# Shaping a minibinder for a DUF3888 protein

The starting design is a 66-residue minibinder that lays its fourth strand alongside a strand of its target, a DUF3888 domain-containing protein from Thermoactinomycetaceae.

Starting design: QAPLQKTSKGFQYTVQPFPQEDGSTIYFILFYDDDKKEISRSRSYEKLTEKEIEEMHKKALEEANQ

Target: MKHKFILYILCCLMLFTTTGFSHPSQIPNQEYLHERALIGTLSPSIYNAIAGYYGSTKLFDSEKMISVEQSPAGSNIYIVKVQVTTFEGPQNPPYGIETVTLRVGFQGITVINFQHRDKA

Computed backbone of the complex, before any changes:
């Protein structure tokens, strides 16, 4: 009985020590979290746009929200632009800079434009 | 073969429509610098206005110079 109680206290102490592992001031603000979550929901559409452009699936990273705007103004329809970097194999050149423009609203998510350039 | 076009501000590009079986059209756009070097490409699922082409072209030029 004493051993089980001591073990429980040790487990609780370990939980407290793990809370001290956090970096100071590294809690992202809600705007950043919403942005990252939005990009996450758009990822299948971004993948499809890239695959449509290249003719096959291609890896990418460095997702960046470029803009979110209502269109028309005051509507529930949003034009979202996301930029990604595409690459070969494990982050090998050549790299592409891909800007995907999506319409987001009651109709769902539709890719309306895909712009590519080579990264110098 | 899509002919080389210029916007009113002199930005060089080509546009090739590609009709789909479902009745939609995909537009392929190539953007060129003043030396006729391709700097960017676009696949648009909606028809672009000249203003939109100019904005995309300008952005591509700015990014290419960085």
């Amino acid at each position: 009985m004493k051993h089980k109680f001591i073990l429980y206290i040790l487990c609780c102490l370990m939980l407290f020590t793990t809370t001290g592992f956090s970096h100071p001031s590294q809690i992202p603000n809600q705007e950043y979290l919403h942005e990252r979550a939005l990009i996450g929901t758009l990822s299948p559409s971004i993948y499809n746009a890239i695959a449509g452009y290249y003719g096959s699936t291609k890896l990418f990273d460095s997702e960046k929200m470029i803009s979110v705007e209502q269109s028309p103004a005051g509507s529930n329809i949003y034009i979202v632009k996301v930029q990604v970097t595409t690459f070969e194999g494990p982050q090998n050149p050549p790299y592409g800079i891909e800007t995907v423009t999506l319409r987001v609203g009651f109709q769902g998510i539709t890719v309306i434009n895909f712009q590519h350039r080579d990264k110098a | 073969q899509a002919p080389l076009q210029k916007t009113s501000k002199g930005f060089q590009y080509t546009v090739q429509p590609f009709p789909q079986e479902d009745g939609s059209t995909i537009y392929f756009i190539l953007f060129y610098d003043d030396d006729k070097k391709e700097i960017s490409r676009s696949r648009s699922y909606e028809k672009l206005t000249e203003k939109e082409i100019e904005e995309m072209h300008k952005k591509a030029l700015e990014e290419a110079n960085q």

Every structure and binding effect described here is a computational prediction, not a measurement.

Binder residues Arg41, Arg43 and Tyr45 form backbone hydrogen bonds with target His116, Phe114 and Ile112, respectively. In the loop after the strand, binder Glu46 makes a salt bridge with target Arg103. From the binder's helix, Met56 rests against target Asn113 and Gln115, while Glu63 pairs with target Arg117. Each trial changes the best design so far and is compared with it.

## The pairing strand and its loop

Trial 1. Binder Tyr45 lies against target Val111 and Ile112. Is Y45Q a predicted upgrade over the starting design for binding?

Result: No, it's a downgrade, and the starting design stays. The variant cannot be placed on the target with confidence. Glutamine probably covers these nonpolar side chains less well than a tyrosine ring does.

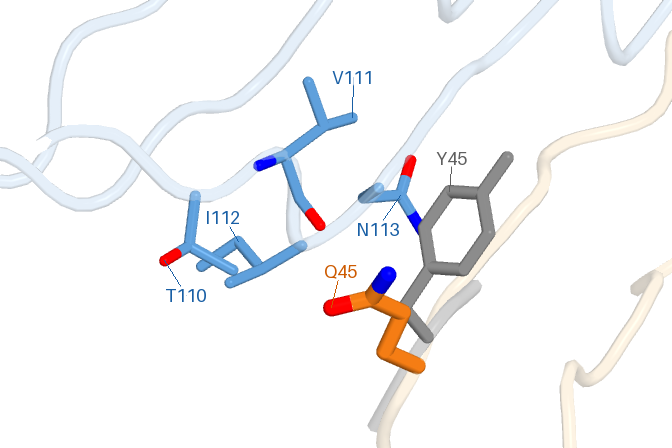
Y45Q, laid onto the earlier pose, with the old side chain in gray, the new one in orange and target Thr110, Val111, Ile112 and Asn113 in blue. The close-ups each come from a single predicted structure, whose polar contacts are dashed; the text counts only contacts that most of the models share.

Trial 2. Binder Ile39 grazes target Arg117, Tyr45 covers target Val111 and Ile112, and Glu46 pairs with target Arg103. Do I39S, Y45S and E46Q together raise predicted binding?

Result: They don't; they lower it sharply and are dropped. No reliable pose emerges. Losing both a ring and a negative charge may undo the loop's hold, though the cost of each change is unknown.

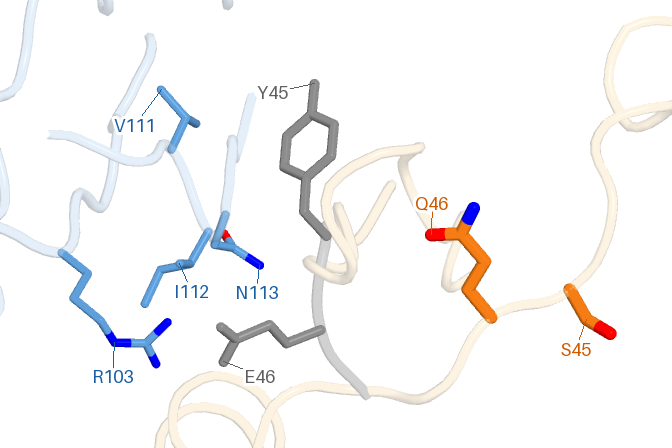
Y45S and E46Q, laid onto the earlier pose, near target Arg103, Val111, Ile112 and Asn113.

Trial 3. Binder Ser40 hydrogen-bonds to target Gln115 and the backbone of target His116. Does the S40F variant retain less predicted affinity than the best design so far?

Result: Yes, it retains far less, so Ser40 stays. The variant's placement is uncertain. Phenylalanine has no hydroxyl for hydrogen bonding, and it is probably too bulky to sit so near the target's backbone.

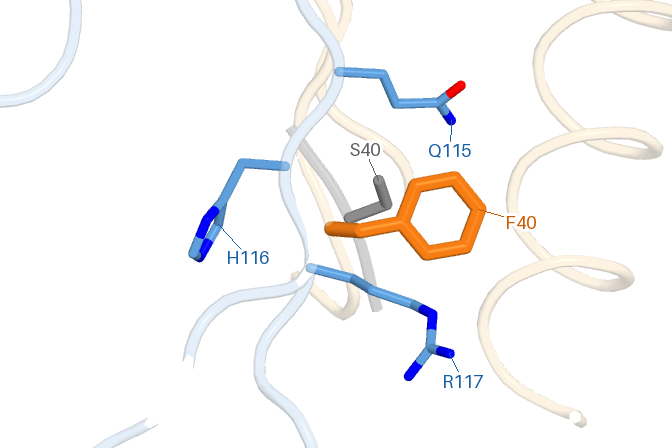
S40F, laid onto the earlier pose, beside target Gln115, His116 and Arg117.

Trial 4. Binder Arg43 leans on target Tyr53 and hydrogen-bonds to the backbones of target Gly52 and Phe114. Does R43M strengthen or weaken the modelled complex?

Result: It strengthens it, and R43M is carried forward. Met43 gives up the bond to target Gly52 but keeps the other contacts, and binder Phe28 now also meets target Tyr53. A flexible, nonpolar methionine may help a small hydrophobic cluster form around that ring.

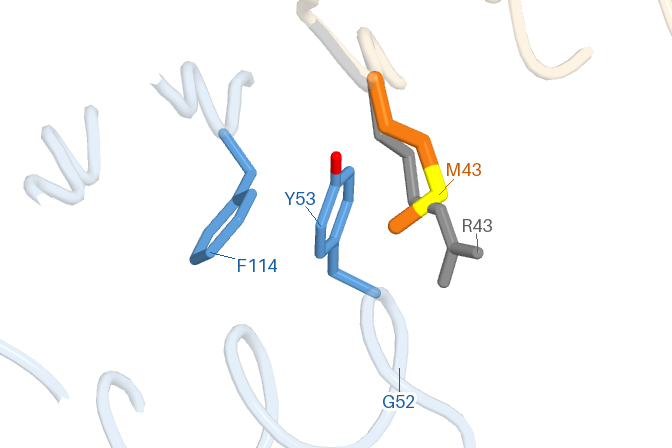
R43M beside target Gly52, Tyr53 and Phe114.

## The helix, strand and loop

Trial 5. Binder Tyr45 covers target Val111 and Ile112, Met56 contacts target Gln115, and Lys59 only brushes target Ile66, Gln83 and Thr99. Suppose Y45W, M56Q and K59E are present. Is the design expected to become a poorer binder?

Result: No, about as good as before, and the changes are not kept. Trp45 extends its reach to target Asn113 and Phe114, Gln56 adds a hydrogen bond to target Asn113, and Glu59 hardly meets target Gln115. Losses elsewhere may offset the gains: binder Phe28 leaves target Tyr53, and binder Ser42 and Glu63 lose hydrogen bonds to target Phe114 and Gln83, respectively.

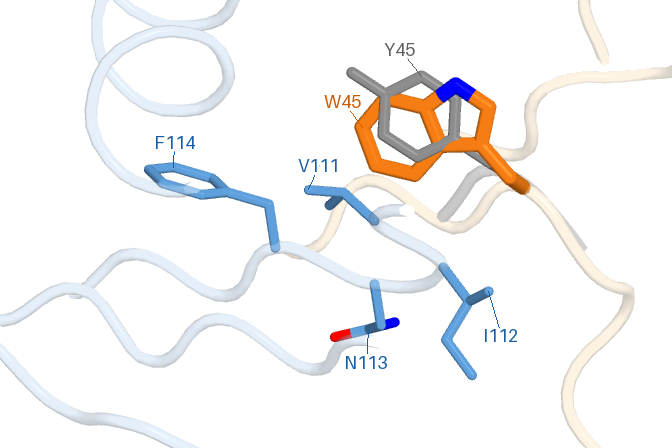
Y45W beside target Val111, Ile112, Asn113 and Phe114.

Trial 6. Binder Arg41 pairs with the backbone of target His116, Met43 rests on target Tyr53, and Glu46 bridges to target Arg103. What's the predicted effect of R41S, M43E and E46D on binding?

Result: Negative, and strongly so; none is kept. There is no dependable pose to inspect. A carboxylate may be unwelcome against target Tyr53, and the shorter aspartate may struggle to reach target Arg103, but neither change is tested alone.

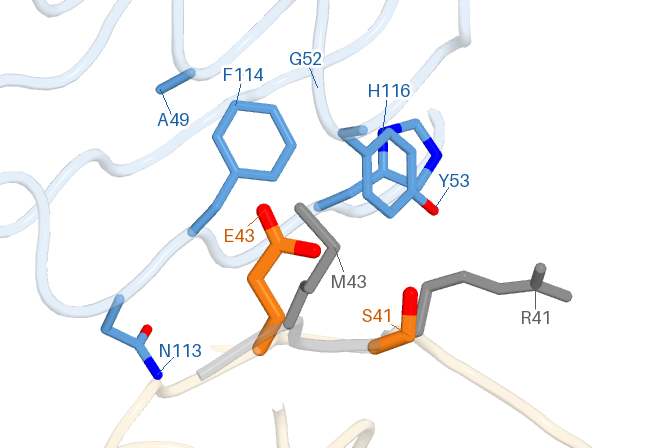
R41S and M43E, laid onto the earlier pose, near target Gly52, Tyr53, Phe114 and His116.

Trial 7. Binder Tyr45 sits on target Val111 and Ile112, while Met56 touches target Gln115 and bonds to it through its own backbone. Is Y45F with M56L a predicted upgrade for binding?

Result: No, it's a large downgrade, and both are discarded. Although the changes look conservative, the binder no longer docks convincingly. The tyrosine hydroxyl may matter, or branched leucine may fit poorly; the contacts do not settle it.

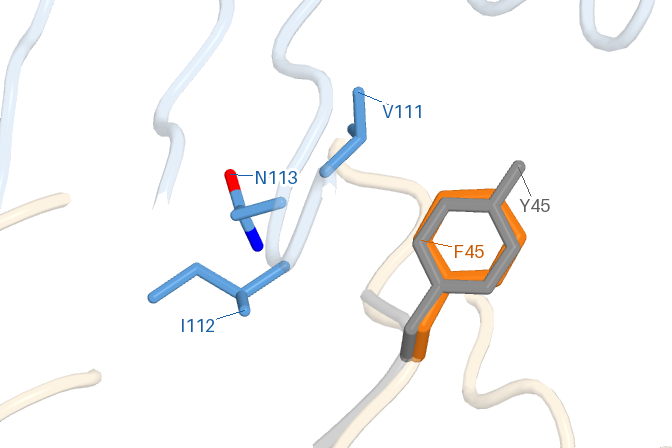
Y45F beside target Val111, Ile112 and Asn113.

Trial 8. Binder Met43 touches target Tyr53, Tyr45 touches target Val111 and Ile112, and Glu46 pairs with target Arg103. Do M43R, Y45D and E46K raise computed binding?

Result: They don't; they lower it greatly, and the best design so far stands. The pose is unresolved. Arg43 is compatible with the starting pose, so suspicion falls mainly on the loop, where aspartate would face nonpolar side chains and lysine another positive charge.

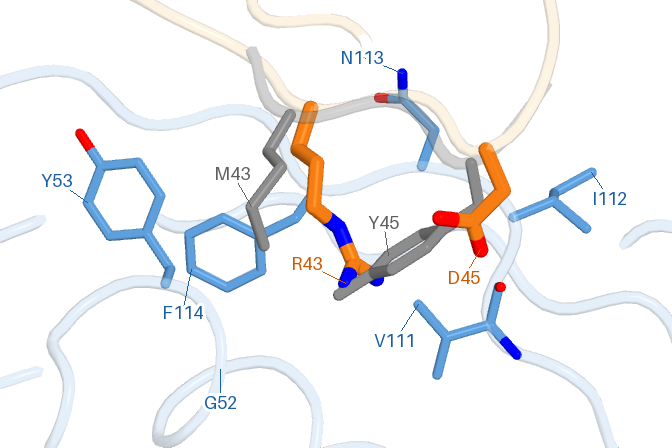
M43R and Y45D, laid onto the earlier pose, near target Gly52, Tyr53, Val111, Ile112 and Phe114.

Trial 9. Binder Leu48, in the loop, makes only glancing contact with target Asn113. Does the L48R variant retain less predicted affinity?

Result: Yes, much less, and Leu48 stays. No trustworthy pose is found, and so faint a contact does not explain the loss. A long, charged side chain might disturb the shape of the binder's own loop.

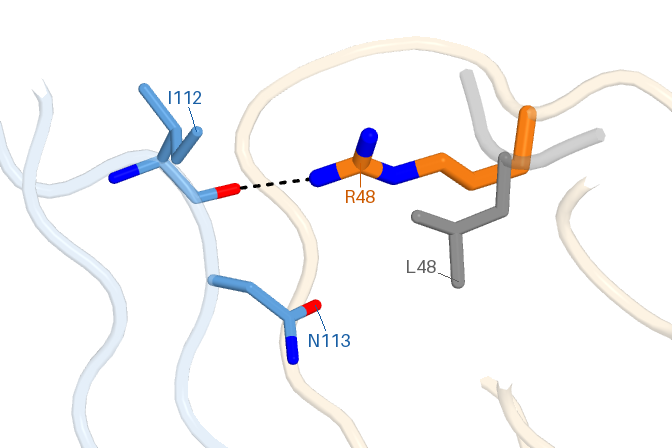
L48R near target Ile112 and Asn113.

Trial 10. Binder Met43 lies on target Tyr53, Met56 lies on target Gln115, and Lys59 skims target Ile66, Gln83 and Thr99. Do M43R, M56Q and K59E strengthen or weaken the modelled complex?

Result: They strengthen it, and all are carried forward. Arg43 regains its bond to the backbone of target Gly52, and Gln56 adds a hydrogen bond to target Asn113. Glu59 hydrogen-bonds to target Gln83, rests against target Gln115 and forms a salt bridge with target Arg117. Binder positions 28 and 43 stop packing against target Tyr53, and Ser42 and Glu63 lose the same bonds as in trial 5.

With Arg43 restored, only M56Q and K59E distinguish this design from the start, so that pair accounts for its advantage over the start, probably by complementing the target's amides and positive charge. The same pair brings no gain alongside Met43 and Trp45 in trial 5, so its surroundings appear to matter.

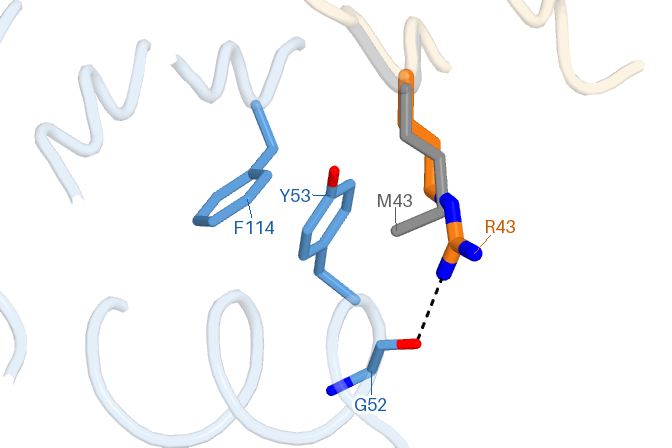
M43R beside target Gly52, Tyr53 and Phe114.

## The loop and the supporting sheet

Trial 11. Binder Glu46 forms a salt bridge with target Arg103 and touches target Ile112. Suppose E46K is present. Is the design expected to become a poorer binder?

Result: Yes, a far poorer one, so Glu46 stays. The variant has no convincing placement. Reversing the charge probably turns attraction to target Arg103 into repulsion.

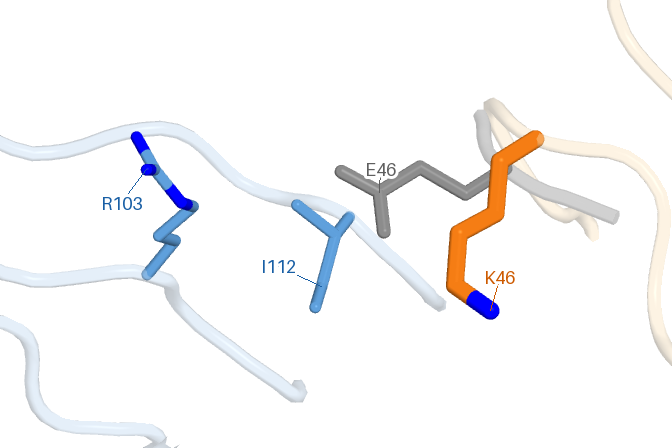
E46K near target Arg103 and Ile112.

Trial 12. Binder Gln16, on the second strand, has no lasting contact with the target. What's the predicted effect of Q16E on binding?

Result: Neutral, and the change is not kept. Glu16 makes no steady contact either, so its charge is probably too distant to matter.

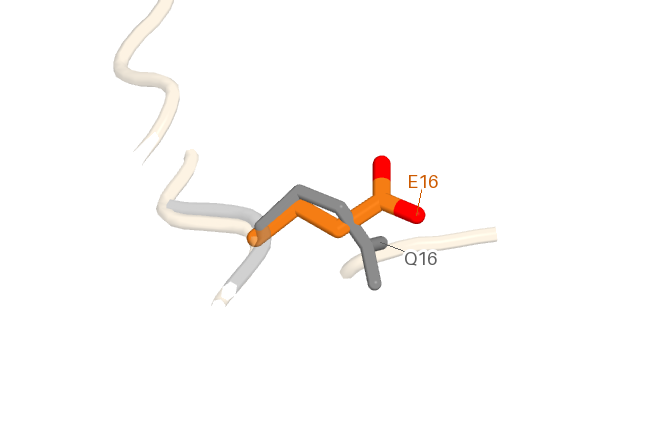
Q16E, with no target residue close enough to be drawn.

Trial 13. Binder Glu46 pairs with target Arg103 and lies against target Ile112. Is E46H a predicted upgrade over the best design so far?

Result: No, it's a downgrade, and Glu46 remains. His46 still touches target Ile112, but the salt bridge disappears, as does binder Ser44's bond to the backbone of target Ile112. Largely neutral histidine costs less than lysine, which fits the idea that losing an attraction is milder than adding a repulsion.

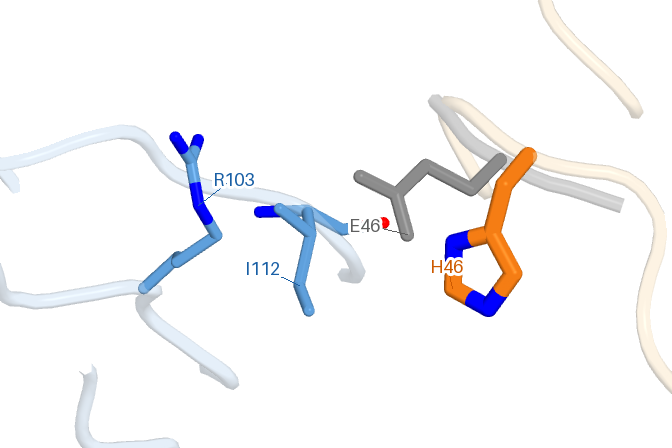
E46H near target Arg103 and Ile112.

Trial 14. Binder Ile39 just reaches target Arg117, and Glu46 meets target Arg103 and Ile112. Do I39D and E46D raise computed binding?

Result: They don't; they lower it steeply and are set aside. The pose is unreliable. As in trial 6, keeping the charge at position 46 may not suffice without glutamate's length. Aspartate also tends to suit strands poorly, so I39D could be responsible.

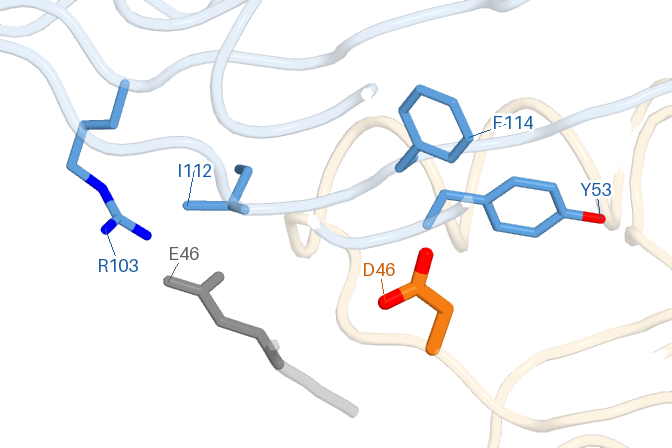
E46D, laid onto the earlier pose, with target Tyr53, Arg103, Ile112 and Phe114.

Trial 15. Binder Ser24, on the third strand, makes no consistent contact with the target. Does the S24E variant retain less predicted affinity?

Result: No, it retains about the same, and Ser24 stays. Glu24 finds no target partner, which likely explains the indifference. Binder Tyr45 loses touch with target Val111 at no evident cost.

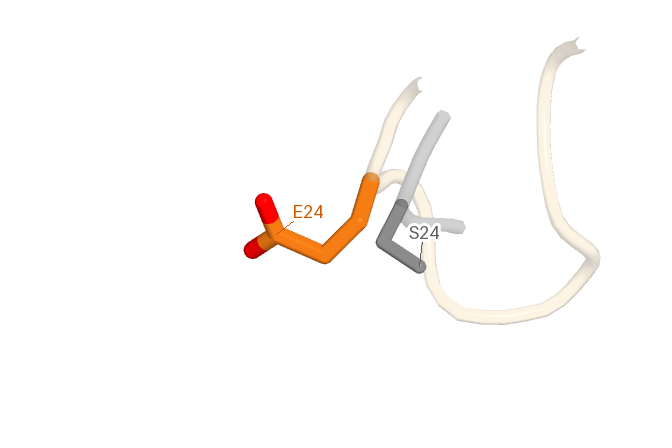
S24E, with no target residue near enough to be shown.

Trial 16. Binder Phe28, on the third strand, now has no steady target contact, and Leu48 grazes target Asn113. Do F28N and L48I strengthen or weaken the modelled complex?

Result: They strengthen it, and both are kept. Asn28 has no lasting target partner, Ile48 still only brushes target Asn113, and binder Ser44 loses its hydrogen bond to that residue. These contacts do not explain the gain, and neither change can be credited alone.

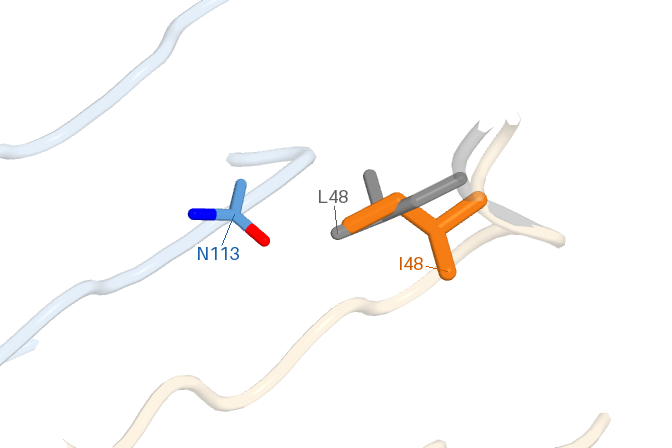
L48I near target Asn113.

## The whole interface

The best design overall comes from trial 16. It carries F28N, L48I, M56Q and K59E and is predicted to bind far better than the start.

Final design: QAPLQKTSKGFQYTVQPFPQEDGSTIYNILFYDDDKKEISRSRSYEKITEKEIEEQHKEALEEANQ

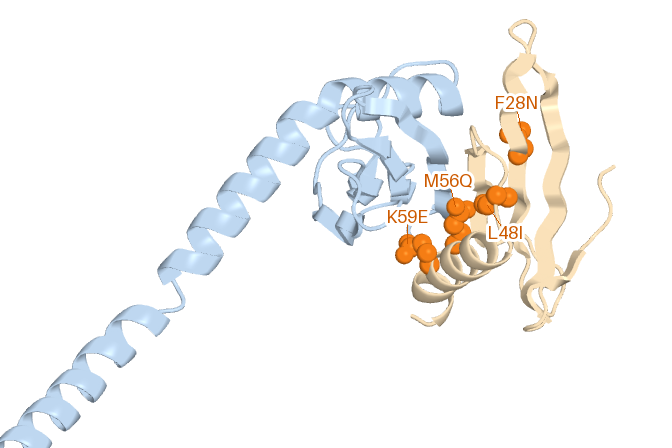
The final complex, with the target in pale blue, the binder in pale orange and the side chains that differ from the start as orange spheres.

The predictions favor a binder whose backbone at positions 41, 43 and 45 pairs with the target's strand from Ile112 to His116. Small hydrogen-bonding serines accompany it at binder positions 40, 42 and 44. Position 43 accepts methionine against target Tyr53 or arginine reaching target Gly52; methionine does better in the direct comparison, though the best design has arginine.

In the binder's loop, they favor tyrosine at 45 over target Val111 and Ile112, glutamate at 46 facing target Arg103, and a branched nonpolar residue at 48. On the helix, they favor glutamine at 56 beside target Asn113 and Gln115, together with an acidic face: Glu55 pairs with target Lys81, and Glu59 and Glu63 with target Arg117.

Extra negative charge at binder positions 16 and 24 offers no predicted benefit. The predictions argue against a bulky ring at 40, glutamine at 45, loss or reversal of the charge at 46, and arginine at 48. Serine, aspartate or phenylalanine at 45 and aspartate at 46 also deserve caution, though they are tested only alongside other changes.